# Minibinder mutations against a DUF1488 family protein

The target is a DUF1488 family protein from Methylocystis heyeri, and the sequence used may be a single domain of it. Its binding site consists mainly of strands and neighbouring loops, with nonpolar side chains flanked by charged ones.

Target sequence: MAGTLGAPGFRAFLVEIGPHAVGVVTQEDDGFRFCAFKNRFRALEDQLFDDPDAARSAALELHCSAGRELSALTSLATG

Starting binder, 86 residues: QKSLFEFTAKMLEKMFEAAEELAKEGDKKSLTAIFNDDDEKVEIEVELDPDDENTYKFKFKAGGETYFIVLDKDTLKKLLKKAYKN

The predicted pose of the binder on its target:
Amino acid sequence: MAGTLGAPGFRAFLVEIGPHAVGVVTQEDDGFRFCAFKNRFRALEDQLFDDPDAARSAALELHCSAGRELSALTSLATG
Amino acid sequence: QKSLFEFTAKMLEKMFEAAEELAKEGDKKSLTAIFNDDDEKVEIEVELDPDDENTYKFKFKAGGETYFIVLDKDTLKKLLKKAYKN
């Protein structure tokens, strides 16, 4: 029933890039599932990672790549 | 940089309760909730994003650290559902 705590074994960890909170991973039986706080990390939504650091690494890679790709797409959109 | 901040179900409950109360208080810009989580004082301040009515801006103070989290209503509900599932 509804107790003072949530489901047994609920574990969730903040994913940060520098000072920015970009999402959270929630622990499941076979890994950590990503939930994005911002649209630019939605590509990782519901992906399963081995641990929170794996999720952070993927978010960091996406963050760095998104900056370059967005600039390129913006240029292409005008052409 | 070595801060692996863990959300507890209690923290998510307090986030949701504070956001709901702020939404009901139509003339408030922010709301502060203070509670103990495992003998640690946790302070949460929530405000509505002036540019997006579906987004909450949270400021957490816990364990001598301050965290800033911006998330929308649907994401908060999703996390709460996970916290109370089963």

At the start, binder loop residues Phe5 and Phe7 form backbone hydrogen bonds with target Leu14 and Ala12. The binder's fourth strand and second helix cover target Val24, Cys35 and Phe37. All structures and binding effects described here are computed, not measured. Each design is made from, and compared with, the best so far, called the template.

## Phe5Met/Leu79Phe

This design is predicted to bind far more weakly and has no reliable pose. In the template, binder Phe5 rests on target Leu14, and binder Leu79 on target Val24 and Cys35. A ring at 79 may crowd that patch, although the loss of the ring at 5 could also be responsible.

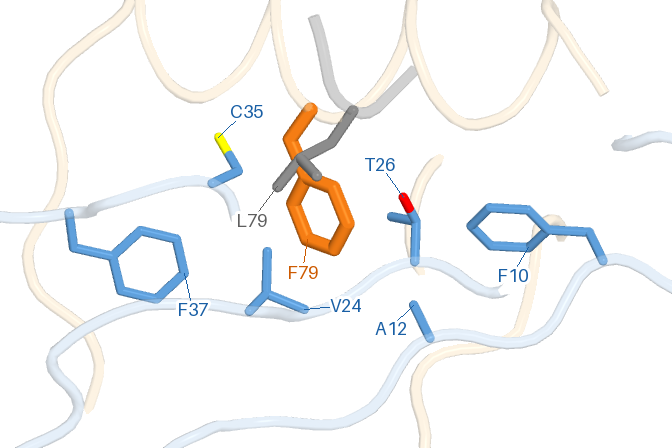
Leu79Phe, with the old side chain gray, the new one orange, and target residues including Val24, Cys35 and Phe37 blue. Dashes in these pictures mark polar contacts in a single prediction; a bond that most other predictions lack is treated as absent in the text.

## Leu71Val/Leu79Glu

The pair ranks far lower, with no dependable placement on the target. Valine shortens the binder strand residue that meets target Phe37. Glutamate brings a charge to the position facing target Val24 and Cys35, where burial would probably be costly.

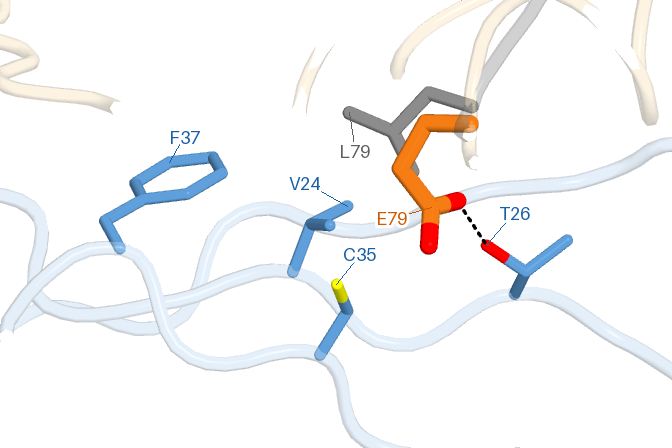
Leu79Glu with target Val24, Thr26, Cys35 and Phe37.

## Phe7Trp/Tyr84Ala

By the model, this design is less likely to bind. Binder Trp7 keeps the old contacts with target Ala12, Leu14 and Val24 and adds Phe37, but binder Ala84 no longer reaches target Gly6. The binder also loses the Lys82 salt bridge to target Glu28 and the Ala83 backbone hydrogen bond to target Ala7, suggesting a loosened helix end.

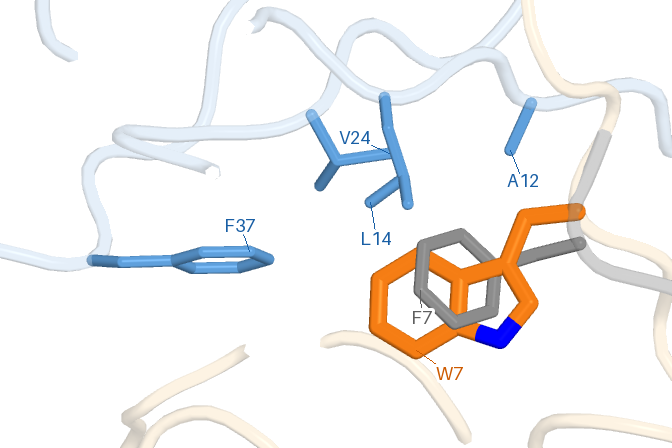
Phe7Trp with target Ala12, Leu14, Val24 and Phe37.

## Lys78Val/Tyr84Met

These mutations are inferior by the score and leave the pose uncertain. Binder Lys78 lies against target Cys35 and pairs with Glu45 and Asp46, salt bridges that valine cannot form. Methionine meanwhile removes the ring beside target Gly6, so either change may contribute.

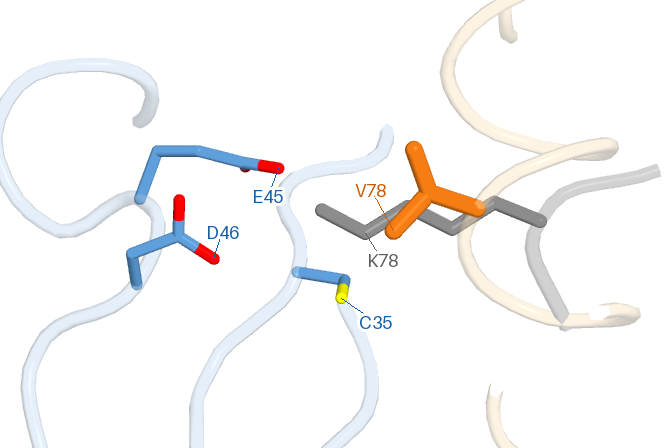
Lys78Val with target Cys35, Glu45 and Asp46.

## Gln1Met/Phe68Ser

The ranking is about the same, and the template stays. Binder position 1 has no lasting target contact with either residue, and position 68 only grazes target Ala21. Binder Ile69 loses contact with target Leu14 at little apparent cost.

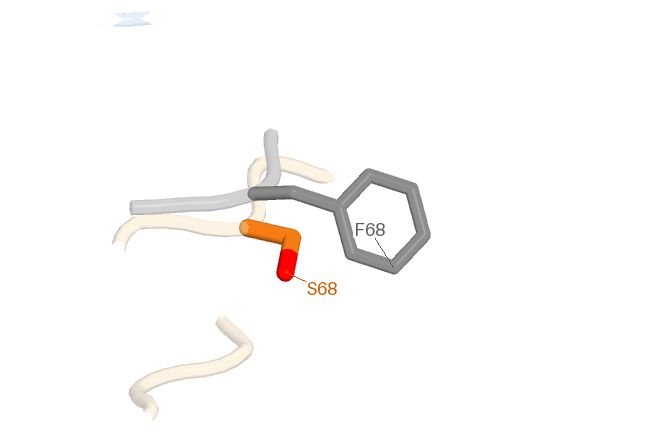
Phe68Ser, with no target residue near enough to be drawn.

## Phe68Ile/Leu71Tyr

Predicted binding is much weaker, and no credible pose emerges. Both mutations lie in the binder's fourth strand. Since position 68 tolerates serine, the bulky tyrosine facing target Phe37 is the likelier cause, though isoleucine is not excluded.

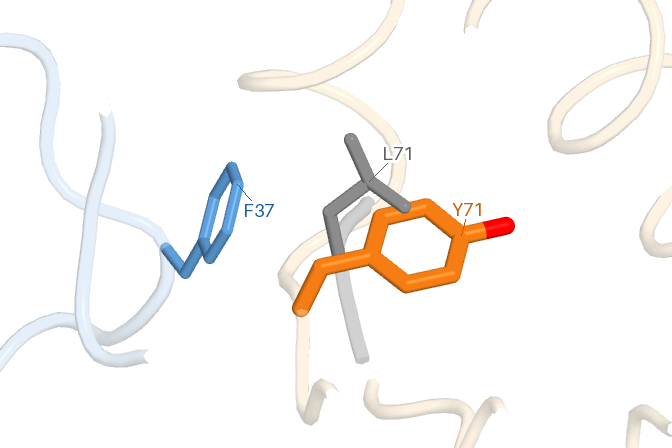
Leu71Tyr with target Phe37.

## Phe7Tyr/Lys82Arg

This design ranks lower. Binder Tyr7 keeps target Ala12 and Leu14 but loses Val24, perhaps because a hydroxyl suits that nonpolar spot poorly. Binder Arg82 trades the salt bridge with target Glu28 for one with Asp46, and hydrogen-bonds to Thr26 and the Arg33 backbone. These added polar contacts bring the pair no net gain.

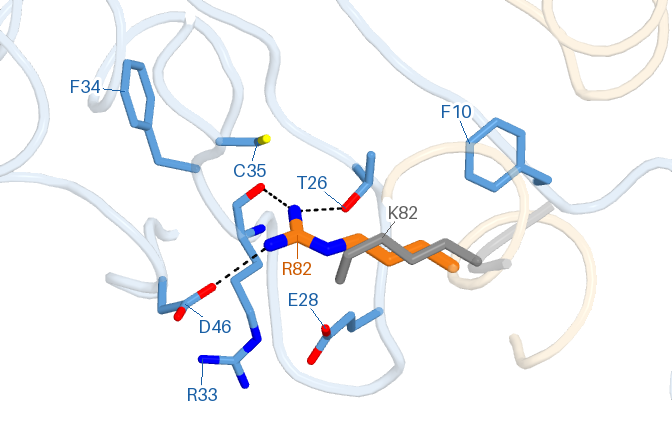
Lys82Arg with target residues including Thr26, Glu28, Arg33 and Asp46.

## Leu4Pro/Tyr84Phe

The design is predicted to bind more tightly and becomes the template. Binder Pro4 stays on target Phe13 and may stiffen its loop. Without the hydroxyl, the ring at binder position 84 extends its contact from target Gly6 to Thr4 and Leu5, while binder Phe7 stops packing against target Ala12. Either mutation could supply the gain.

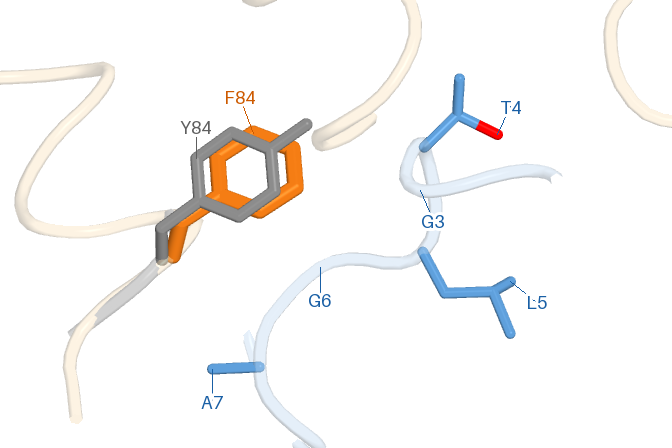
Tyr84Phe with the target loop from Gly3 to Ala7.

## Phe7Leu/Thr66Ile

Predicted binding is essentially unchanged, so neither mutation is kept. Binder Leu7 holds the backbone bond to target Ala12 and the contact with Leu14, but falls short of Val24. Binder Ile66 brushes target Pro19, where binder Phe68 gains packing and a backbone hydrogen bond, possibly offsetting that loss.

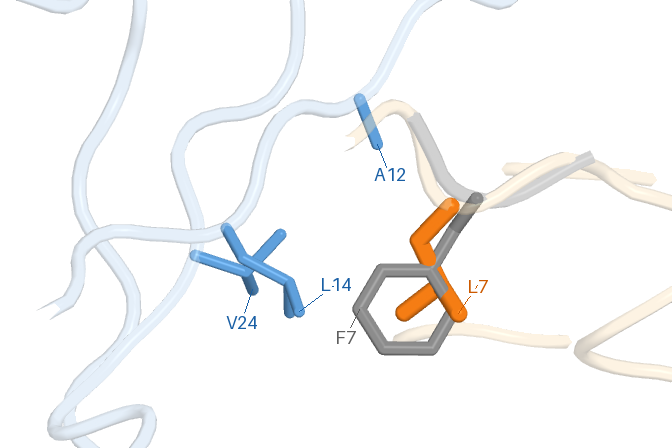
Phe7Leu with target Ala12, Leu14 and Val24.

## Phe7Leu/Lys61Val

This pair ranks level with the template and is not adopted. Binder Leu7 retains only its backbone bond to target Ala12, and position 61, in the third strand, stays clear of the target. Binder Ala9 gains contact with target Phe10, and binder Lys82 hydrogen-bonds to target Thr26. The ring at position 7 appears dispensable.

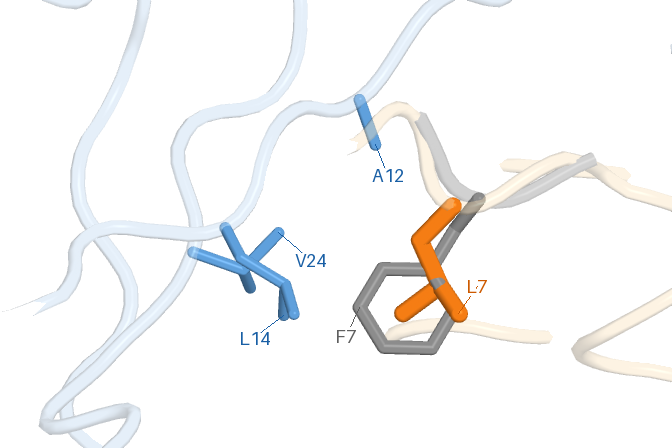
Phe7Leu beside target Ala12, Leu14 and Val24.

## Leu71Tyr/Lys82Leu

The result is inferior by the score. Binder Tyr71 still meets target Phe37, so tyrosine here does not always abolish the pose. Binder Leu82 stays on target Thr26 and removes a like charge near Arg33, but forfeits the Glu28 salt bridge. Binder Tyr67 and Leu79 also lose target Glu16 and Cys35, respectively, hinting at a shifted fit.

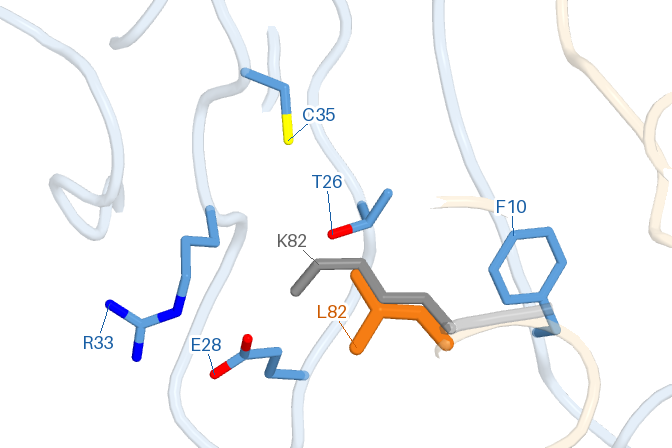
Lys82Leu with target residues including Thr26, Glu28 and Arg33.

## Glu13Pro/Leu71Glu

The model finds this design far less likely to bind and cannot place it with confidence. Proline replaces a binder residue that touches target Thr4, and it may disrupt the first helix. Glutamate puts a charge where leucine covers target Phe37. Both are plausible causes.

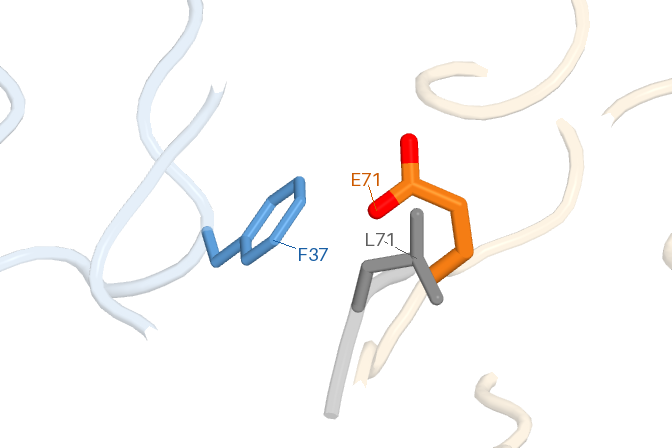
Leu71Glu with target Phe37, the variant laid onto the template's pose.

## Phe5Leu/Glu6Asp

Despite their conservative chemistry, these mutations rank far lower. Binder Leu5 keeps both its packing and its backbone bond with target Leu14. The shorter binder Asp6 still touches target Phe13 but loses the packing and salt bridge with Arg11. Binder Pro4, Lys78 and Phe84 lose target Phe13, Cys35 and Leu5, respectively, so the disturbance spreads beyond the loop.

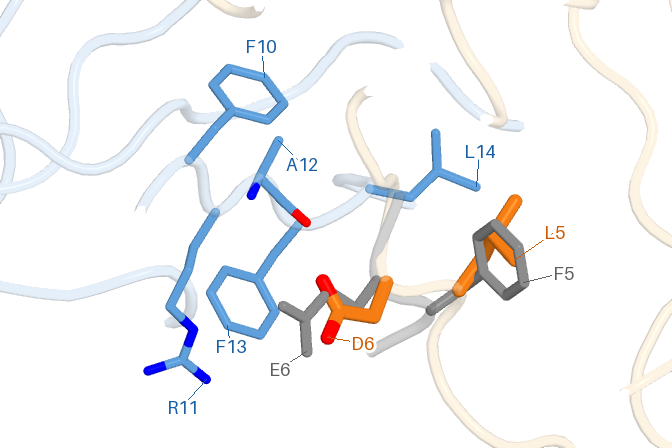
Phe5Leu and Glu6Asp with target Phe10 through Leu14.

## Glu6Phe/Ala83Gly

The design is about equal by the score, leaving the template in place. Binder Phe6 lies against target Arg11 and Phe13 without a salt bridge, suggesting that packing can substitute for charge here. Binder Gly83 keeps the backbone bond to target Ala7 but loses Phe10, which binder Lys82 now touches.

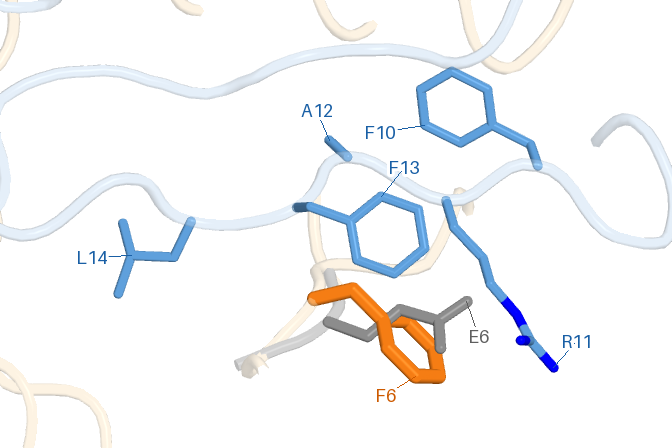
Glu6Phe with target residues including Arg11 and Phe13.

## Thr75His/Phe84His

Weaker binding is predicted for this pair. Binder His75 leaves target Phe37 for Cys35 and a hydrogen bond to Glu45, while binder Lys78 and Leu79 lose Cys35. The more polar ring of binder His84 loses target Thr4, Leu5 and Gly6, and the neighbouring backbone bond to target Ala7 disappears. The helix seems less well seated.

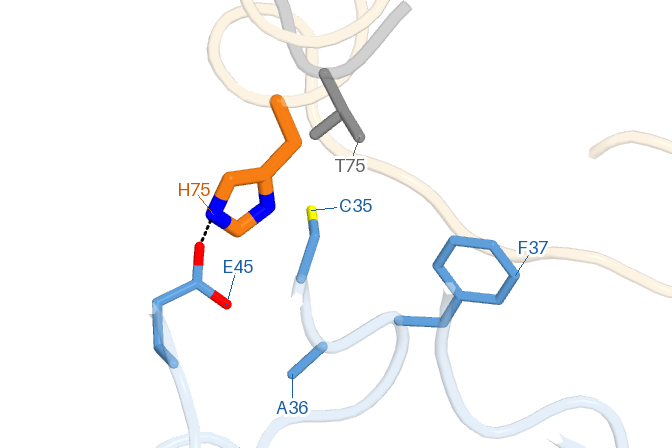
Thr75His with target Cys35, Ala36, Phe37 and Glu45.

## Glu13Ala/Thr75Leu

This design ranks about the same and is not carried forward. Binder Ala13 gives up target Thr4. Binder Leu75 keeps target Phe37 and adds Cys35, but binder Leu79 loses Cys35, so the larger side chain may only redistribute the packing.

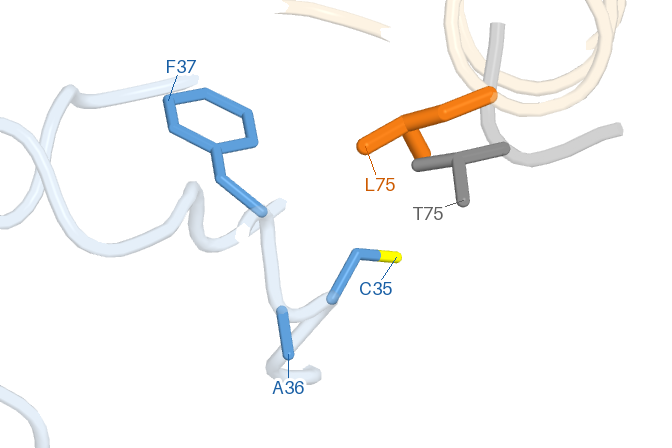
Thr75Leu with target Cys35, Ala36 and Phe37.

## Leu12Phe/Lys85Gly

The pair is superior by the score and becomes the template. In the binder's first helix, Phe12 keeps the contact with target Phe10 and also reaches target Ala12, plausibly filling nonpolar space. Binder position 85 only skims target Ala7 before and after, although an effect of glycine on the backbone remains possible.

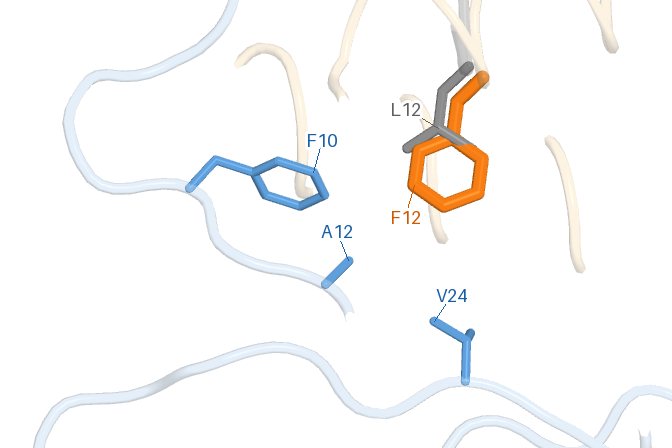
Leu12Phe with target Phe10, Ala12 and Val24.

## Phe12Tyr/Asp72Asn

This design is predicted to bind much more weakly. Binder Tyr12 contacts the same target Phe10 and Ala12, but may bury its hydroxyl without a partner. Neutral Asn72 loses the salt bridge that binder Asp72 makes with target Arg42. The two effects cannot be separated.

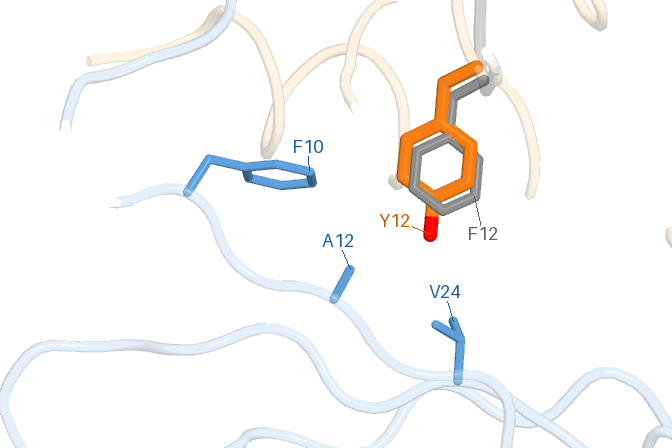
Phe12Tyr with target Phe10, Ala12 and Val24.

## Phe7Leu/Tyr67His

By the model, this design is more likely to bind, and both mutations are kept. Binder His67 preserves the packing against target Leu14 and Glu16 and adds a hydrogen bond to Glu16. Binder Leu7 again loses target Val24, while binder Pro4 gains target Pro52 and binder Phe68 gains packing and a backbone bond with target Pro19. The two earlier Phe7Leu designs are neutral, which points toward His67 without isolating it.

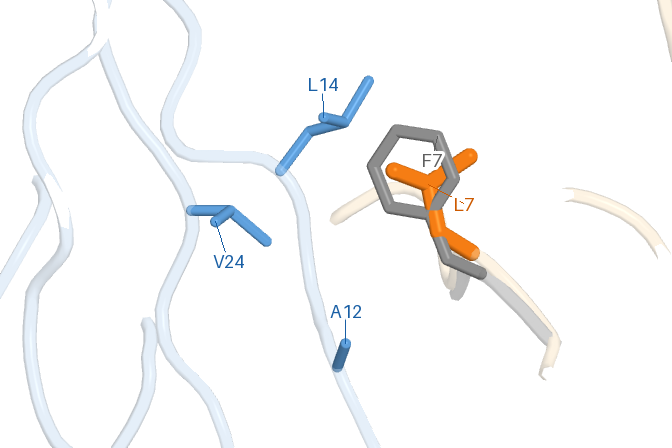
Phe7Leu near target Ala12, Leu14 and Val24.

## The final design

The best design carries Leu4Pro/Phe7Leu/Leu12Phe/Tyr67His/Tyr84Phe/Lys85Gly. It ranks far higher than the start, and its interface is predicted with confidence.

Final sequence: QKSPFELTAKMFEKMFEAAEELAKEGDKKSLTAIFNDDDEKVEIEVELDPDDENTYKFKFKAGGETHFIVLDKDTLKKLLKKAFGN

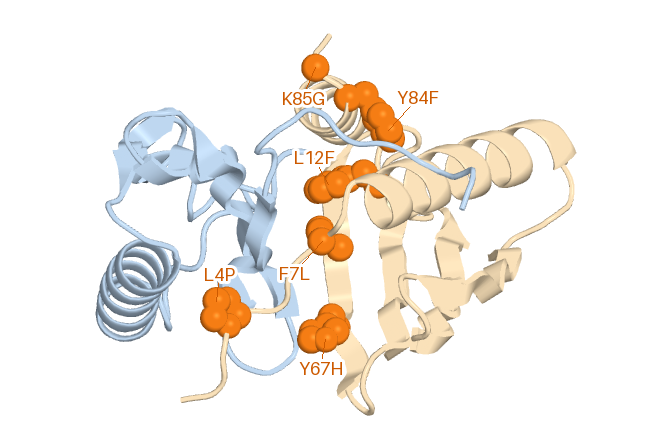
The whole final complex, with the target pale blue, the binder pale orange and the side chains that differ from the start as orange spheres.

## What the target wants from a binder

The predictions favor backbone pairing of binder positions 5 and 7 with target Leu14 and Ala12, and of binder position 68 with target Pro19 and Ala21. Phenylalanine is preferred at 5, leucine suffices at 7, and position 6 accepts glutamate or phenylalanine against target Arg11 and Phe13. Proline suits position 4.

Nonpolar packing carries much of the modelled interface. Binder Ile69, Leu71 and Leu79 cover target Phe37, with Leu79 also on Val24 and Cys35. The favored designs place binder Phe12 against target Phe10 and Ala12, and binder Phe84 along target Thr4 to Gly6. At the polar edges, they place binder His67 by target Glu16, binder Lys78 by target Glu45 and Asp46, and binder Lys82 by target Thr26.

The predictions disfavor changing the size or charge of binder Leu71 and Leu79, putting tyrosine at 7 or 12, and replacing the ring at 84 with a small, flexible or more polar side chain. Designs that lose Lys78, Lys82 or Asp72 also rank lower. Because every design changes two positions, these preferences remain inferences.